A minibinder for an ATP-binding protein

The site on this ATP-binding protein poses a problem of mixed chemistry. An exposed β-strand offers backbone hydrogen bonds, while the neighbouring helix sets nonpolar side chains beside acidic ones. A partner must pair with the strand and cover the greasy surface without stripping water from charges it cannot compensate. All structures and effects described here are predictions, and none rests on a binding measurement.

Target sequence: MEVKIGVQQSPRELVLESAQTPAEVEQAVTEALAKDGVLTLTDEKGRKVIIPIAKVAYVEIAEASHRPFGFTTR

Starting binder, 93 residues: GPPSRRVIDVRALWRLLRIRGEERLQLKVEERFRDDDGRLRERPRTFFIPFAAFSRSARRRLRRILRRFERGDAIAALRLLQELLAAHAARRQ

Here is the predicted structure of the unmutated complex.
């Protein structure tokens, strides 16, 4: 699952492949917003991306879809 | 041009979230496209956008983009959204 983070005052996105579920990432964003704290995400290698939520311009959560229309495949 | 991914259709649902008394936009987009093998795929995307931090003009542009999603001009709307978000992130306002 891919997460893109727009960073305030930066033209480039942070991009990571997360092992967390979309719901876990949504909750992490919501919690960081509620606490005015830091957003911490973990990539698929176990590395952490840590950013103050005040520096986040937007978050995009995108699944790489492997479902053909009308079918489920592996 | 980029690789041969063809977007066929985009659907969007959105809502305002209230967190710490401030409104945030959650926009969920379902993008349907053909991959490099020609197979039809779906790609769900979720955007969290701190709506209250946008300038008044940026909020107006975002509202127009949301209306484009609702009217089915969704491929153009998604492009405009990404341009708006990139511009907002890059600006020192």
């Amino acid at each position: 699952m891919e997460v893109k983070i727009g960073v305030q005052q930066s033209p480039r996105e942070l991009v990571l492949e997360s092992a967390q579920t979309p719901a876990e990432v949504e909750q992490a964003v919501t919690e960081a917003l509620a606490k005015d704290g830091v957003l911490t995400l973990t990539d698929e290698k176990g590395r952490k991306v840590i950013i103050p939520i005040a520096k986040v311009a937007y978050v995009e959560i995108a699944e790489a879809s492997h479902r053909p229309f009308g079918f489920t495949t592996r | 041009g980029p690789p041969s991914r063809r977007v066929i259709d985009v659907r969007a649902l959105w809502r305002l979230l209230r967190i710490r008394g401030e409104e945030r936009l959650q926009l969920k987009v379902e993008e349907r496209f053909r991959d490099d093998d020609g197979r039809l795929r779906e790609r769900p995307r979720t955007f969290f956008i701190p709506f209250a931090a946008f300038s008044r003009s940026a909020r107006r542009r975002l509202r127009r983009i949301l209306r484009r999603f609702e009217r089915g001009d969704a491929i153009a709307a998604l492009r405009l959204l990404q341009e708006l978000l990139a511009a907002h992130a890059a600006r020192r306002q």

In the starting model, the binder's third strand pairs with the target from Val59 to Glu63. Its first two strands meet the target helix at Glu26, Leu33 and Ala34, and its second helix reaches target Ala57, Tyr58 and the loop around Ser10. Each round makes one replacement in the template, meaning the best binder so far.

1. Change: F48G. Predicted effect on the binder's hold on the target: much looser. Phe48, in the binder's third strand, lies against target Glu26, Val29 and Ile61 and shares a backbone hydrogen bond with Val59. With glycine, the complex cannot be modelled reliably. Removing the side chain probably both empties a nonpolar space and makes the strand more flexible.

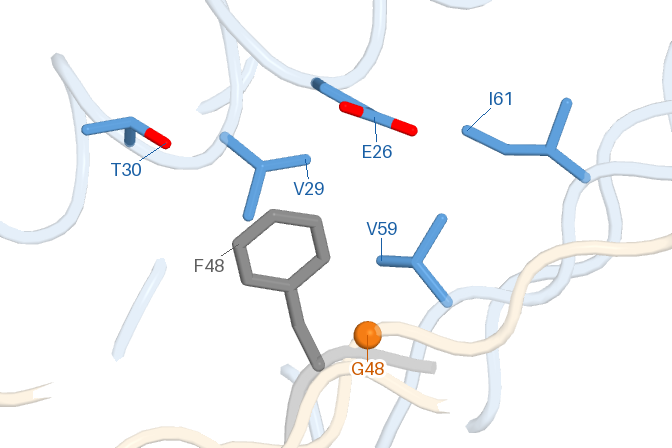
F48G near target Glu26, Val29, Val59 and Ile61, with the old side chain gray, the new residue orange and the target's residues blue. Dashes in these pictures mark polar contacts in a single prediction; only those that persist from model to model count as bonds in the text.

2. Calculations indicate that F48I strongly favors complex formation. Isoleucine keeps the contacts with target Glu26 and Val29 and the backbone bond to Val59. It gives up target Ile61, while binder Thr46 gains contact with Glu26. A compact, β-branched hydrocarbon suits a strand and may fit beside the target helix more easily than a ring. This variant becomes the template.

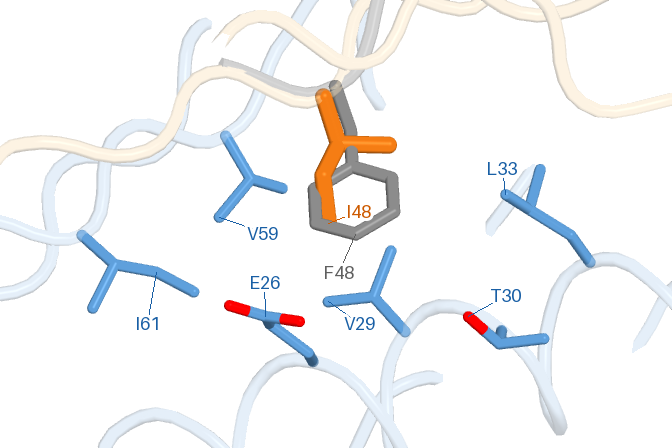
F48I beside target Glu26, Val29, Leu33, Val59 and Ile61.

3. Once W14H is in the sequence, affinity is expected to be lower. Neither residue at this position in the binder's first strand touches the target consistently, and binder Arg20 even gains a hydrogen bond to the backbone of target Ala34. The contacts do not explain the loss, though tryptophan may support the binder's own fold.

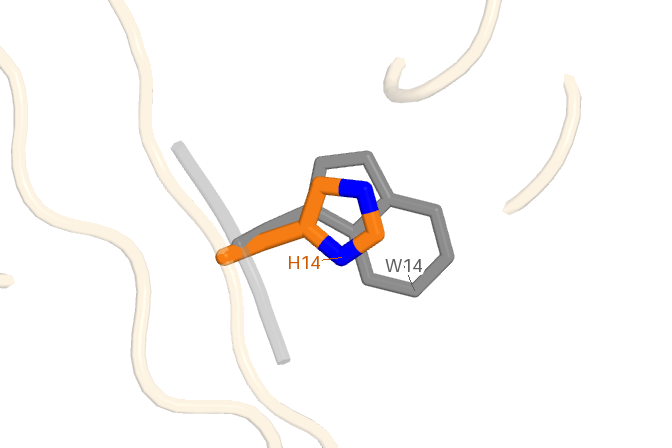
W14H, with no target residue near enough to be drawn.

4. In simulations, the I48T variant is predicted to bind far less favorably than the template. Binder Ile48 meets target Glu26 and Val29 and bonds to the Val59 backbone, whereas threonine yields no dependable arrangement of the two proteins. Both residues are β-branched, so branching alone seems insufficient. Threonine is smaller and brings a hydroxyl to a place that apparently needs hydrocarbon.

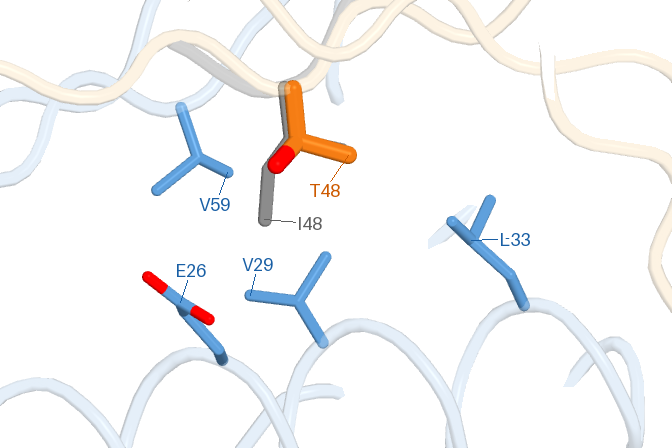
I48T among target Glu26, Val29, Leu33 and Val59.

5. Computed for P44Q: essentially unaltered binding. In the binder's third strand, glutamine preserves proline's backbone hydrogen bond with target Glu63 but loses the close fit against that residue. Binder Arg45 meanwhile settles against target Glu60. The main chain seems to matter more here than the ring, and the template retains proline.

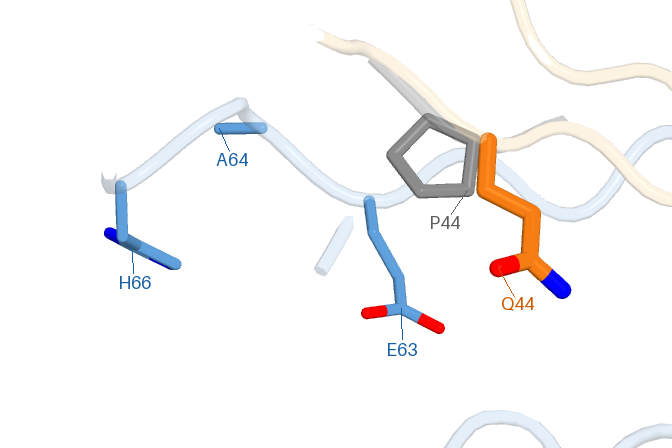
P44Q near target Glu63, Ala64 and His66.

6. Change: A89T. Predicted effect on the binder's hold: neither tighter nor looser. Ala89, in the binder's second helix, touches target Tyr58 and makes a backbone hydrogen bond with Ser10. Threonine keeps both and reaches target Gly6, while binder Arg24 gains a hydrogen bond to target Thr30. The additions bring no clear advantage and are not carried forward.

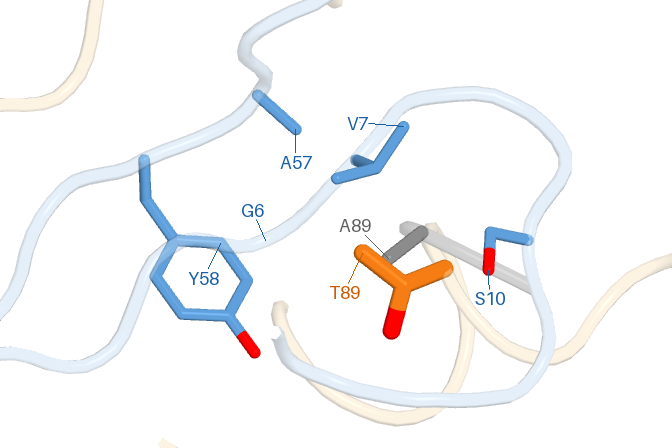
A89T beside target Gly6, Ser10 and Tyr58.

7. Calculations indicate that R41W is about neutral toward complex formation. Arg41, in the binder's third strand, only grazes the target loop from Ser65 to Pro68. Tryptophan rests against His66 and Arg67 in that loop, but binder Ile19 and Arg20 lose contact with target Leu33 and Asp36, respectively. The gain and losses may cancel, and the template stands.

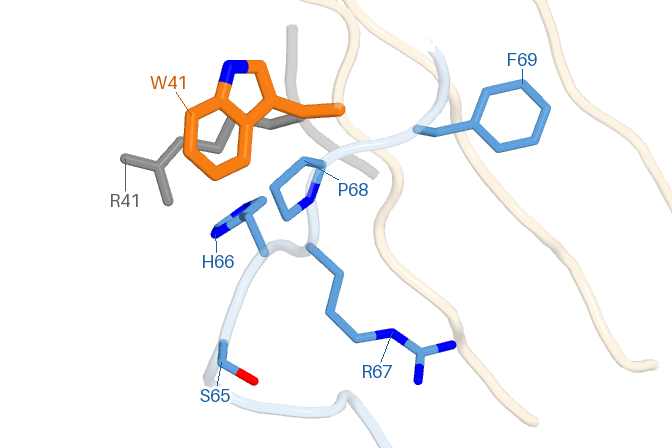
R41W along target Ser65, His66, Arg67 and Pro68.

8. With A53R in the sequence, predicted affinity is about unchanged. Ala53, in a binder loop, brushes target Gln8, and arginine finds no lasting partner, presumably facing solvent. Elsewhere, binder His88 gains a hydrogen bond to Gln8 and binder Thr46 loses contact with target Glu26. Alanine stays.

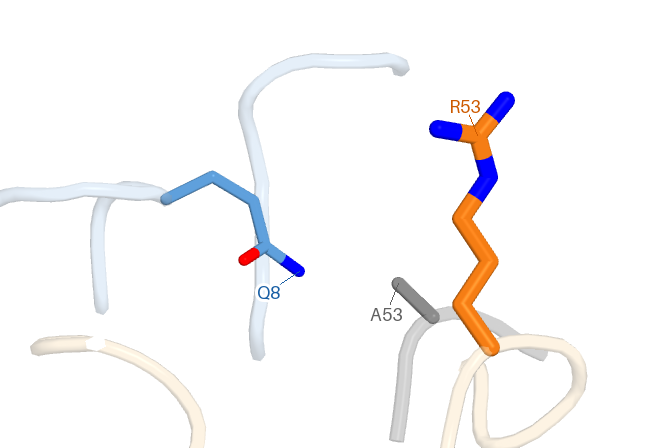
A53R near target Gln8.

9. The modelled F47V variant binds far less favorably than the template. Phe47, in the binder's pairing strand, lies against target Glu60, and with valine no trustworthy complex emerges. Valine ordinarily suits strands, so the likely fault is its size. It may be too short to cover the nonpolar stem of the glutamate or to brace the binder's own structure.

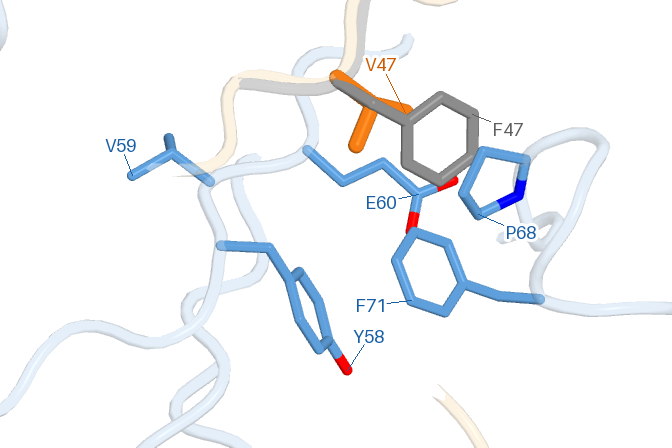
F47V near target Tyr58, Val59, Glu60 and Phe71.

10. Computed for R41K: weaker binding. Lysine settles against target Ser65, where arginine only skims the loop, and binder Thr46 loses contact with target Glu26. Charge cannot readily explain the result, since lysine preserves it and neutral tryptophan is tolerated. The lost contact is no sufficient explanation either, because it also disappears with A53R at no clear cost.

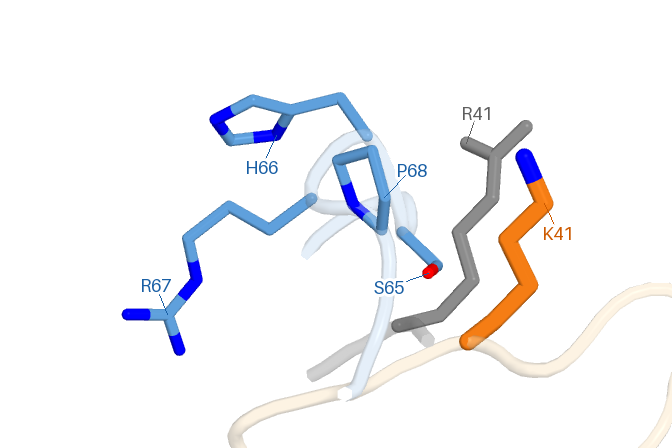
R41K beside target Ser65, His66, Arg67 and Pro68.

11. Change: P44N. Predicted effect on the binder's hold: little either way. Asparagine reproduces both the backbone bond and the close contact that proline makes with target Glu63, and binder Arg45 again leans on target Glu60. As with glutamine, the result suggests that strand pairing here tolerates different side chains. The template is unchanged.

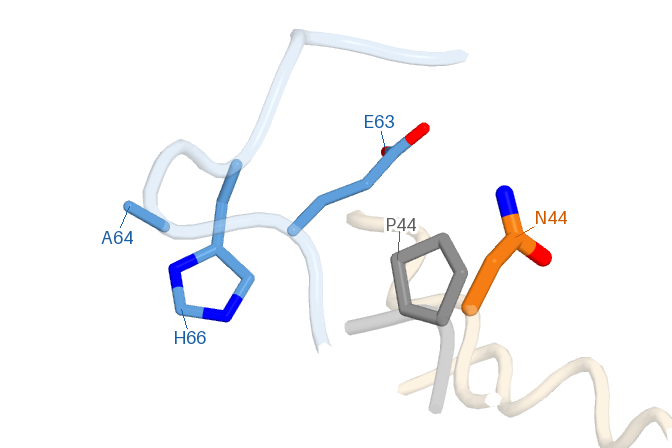
P44N near target Glu63, Ala64 and His66.

12. Calculations indicate that A90L neither helps nor hinders complex formation appreciably. Ala90, near the end of the binder's second helix, forms a backbone hydrogen bond with target Ser10 and touches Pro11. Leucine maintains neither interaction, which suggests that these peripheral contacts contribute little. It is not adopted.

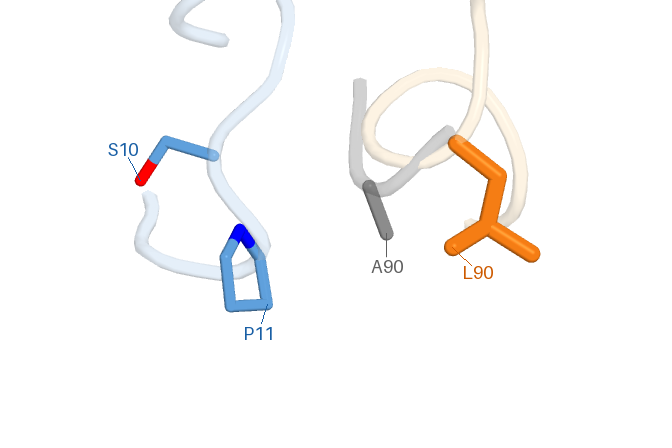
A90L beside target Ser10 and Pro11.

13. Once R41V is in place, affinity is expected to stay about the same. Valine fits against target Ser65 and His66, which arginine scarcely reaches, while binder Arg20 loses contact with target Asp36. Small and large nonpolar residues thus fare alike, suggesting that this loop offers no well-defined pocket. Arginine remains.

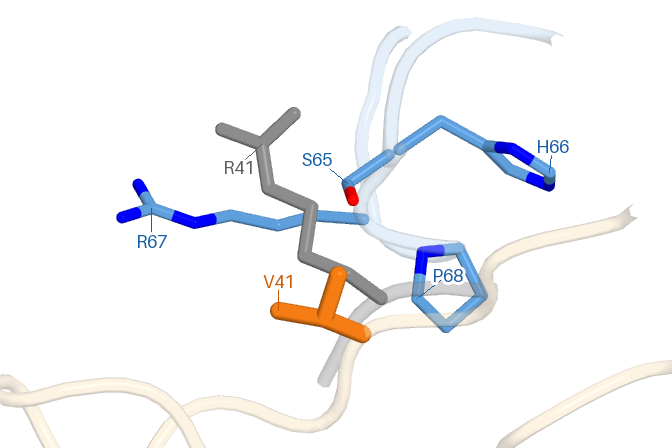
R41V along target Ser65, His66, Arg67 and Pro68.

14. In simulations, the F33K variant is predicted to bind less favorably than the template. Phe33, in the binder's second strand, rests against target Ser65, whereas lysine makes no persistent contact. A flat, rigid ring probably supports the target loop, and perhaps the binder's own sheet, better than a flexible charged chain.

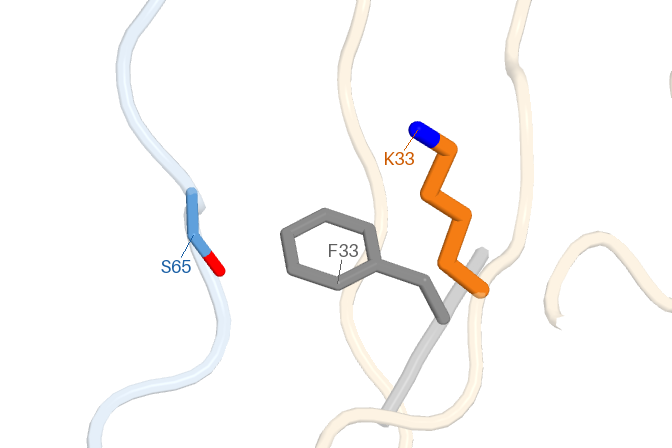
F33K near target Ser65.

15. Computed for A89I: binding much as before. Isoleucine retains alanine's backbone bond to target Ser10 and its contact with Tyr58, and extends to Gly6, Val7 and Pro11. As with threonine, a wider footprint earns nothing evident, perhaps because β-branched residues sit less comfortably in a helix. The template keeps alanine.

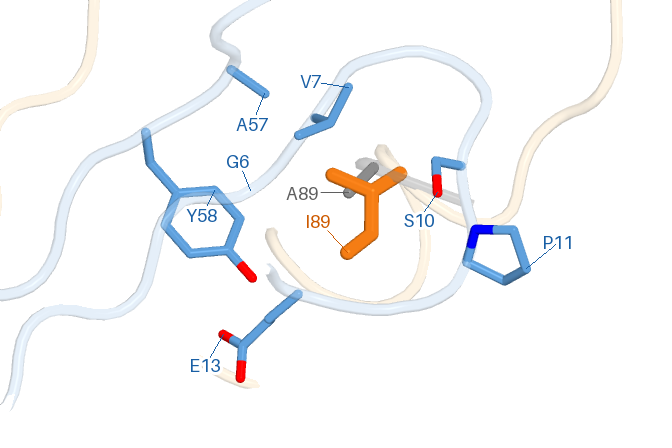
A89I among target Gly6, Val7, Ser10, Pro11 and Tyr58.

16. Change: F47M. Predicted effect on the binder's hold: looser. Methionine still touches target Glu60, and binder Arg24 gains a hydrogen bond to target Thr30. However, target Glu26 loses its salt bridge with binder Lys28 and its contact with Thr46, and binder Arg20 parts from target Asp36. The penalty is smaller than with valine, suggesting that a long nonpolar chain only partly substitutes for the ring.

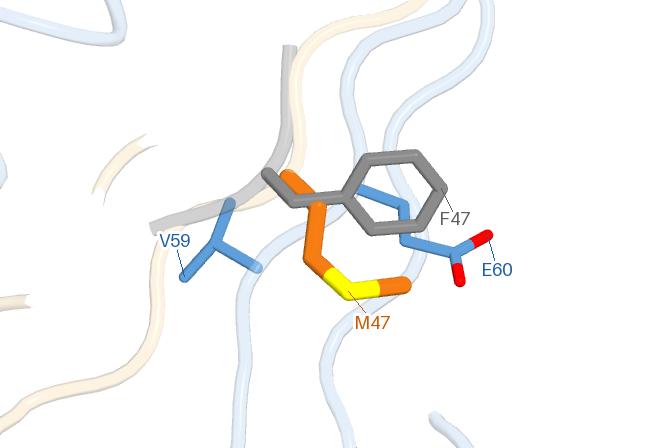
F47M beside target Val59 and Glu60.

17. Calculations indicate that T46M is roughly neutral toward complex formation. Like threonine, methionine in the binder's third strand touches target Glu26 and Ile61 and bonds to the Ile61 backbone. The salt bridge from binder Lys28 to Glu26 disappears, so that pair may be dispensable, or the extra nonpolar surface may compensate. Threonine is retained.

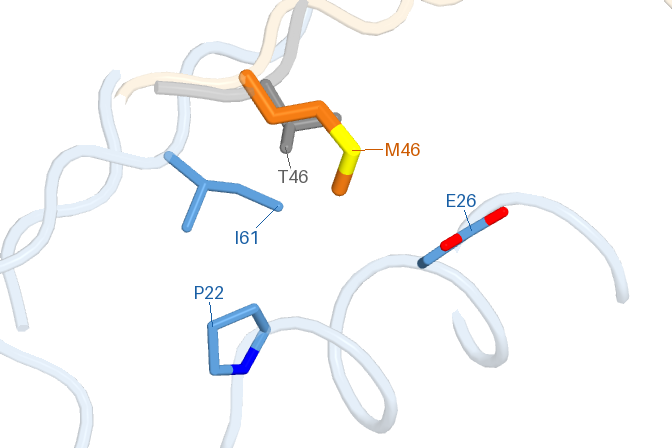
T46M near target Pro22, Glu26 and Ile61.

18. With R24M in the sequence, predicted affinity is higher. Both residues lie against target Leu33 from the binder's second strand. Elsewhere, binder Glu42 gains contact with target His66 and binder Arg45 loses contact with target Ala62. Methionine plausibly covers the leucine as arginine's stem does, without holding a charge beside a nonpolar surface. This variant becomes the template.

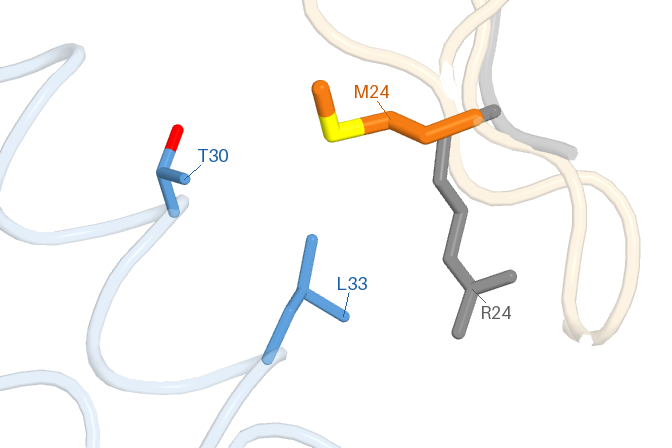
R24M beside target Thr30 and Leu33.

The best design overall combines F48I and R24M. It is predicted to bind far better than the starting binder, with a confidently modelled interface.

Final binder: GPPSRRVIDVRALWRLLRIRGEEMLQLKVEERFRDDDGRLRERPRTFIIPFAAFSRSARRRLRRILRRFERGDAIAALRLLQELLAAHAARRQ

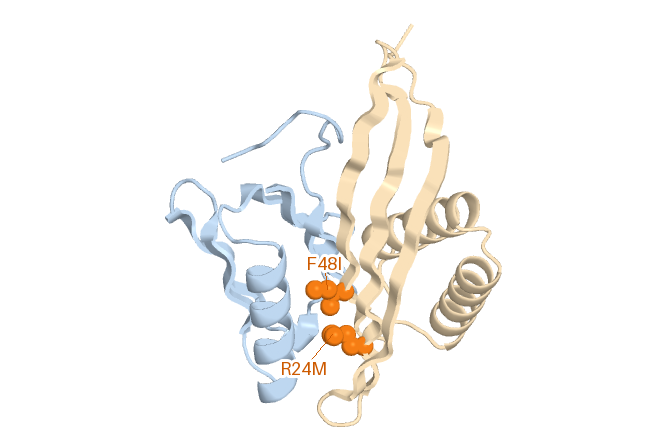
The whole final complex, with the target pale blue, the binder pale orange and the side chains that differ from the start as orange spheres.

The predictions favor a binder that pairs backbone to backbone with target Val59, Ile61 and Glu63 and flanks that pairing with well-fitted nonpolar groups. Binder positions 47 and 48 are the most sensitive of those tested. Position 48 prefers isoleucine against target Glu26 and Val29, with phenylalanine a poorer fit and glycine or threonine to be avoided. Position 47 prefers phenylalanine over target Glu60, where methionine falls short and valine much more so.

Around this core, the calculations favor uncharged methionine at binder position 24 against target Leu33, and the retention of binder Phe33 and Trp14. In the final model, binder Arg20, Lys28 and Arg45 form salt bridges with target Asp36, Glu26 and Glu60, respectively, although none is tested by direct replacement. Binder positions 41, 44, 46, 53, 89 and 90 tolerate the alternatives tried, apart from lysine at 41. Added bulk at these positions brings no predicted gain, so the fit of the core deserves attention first.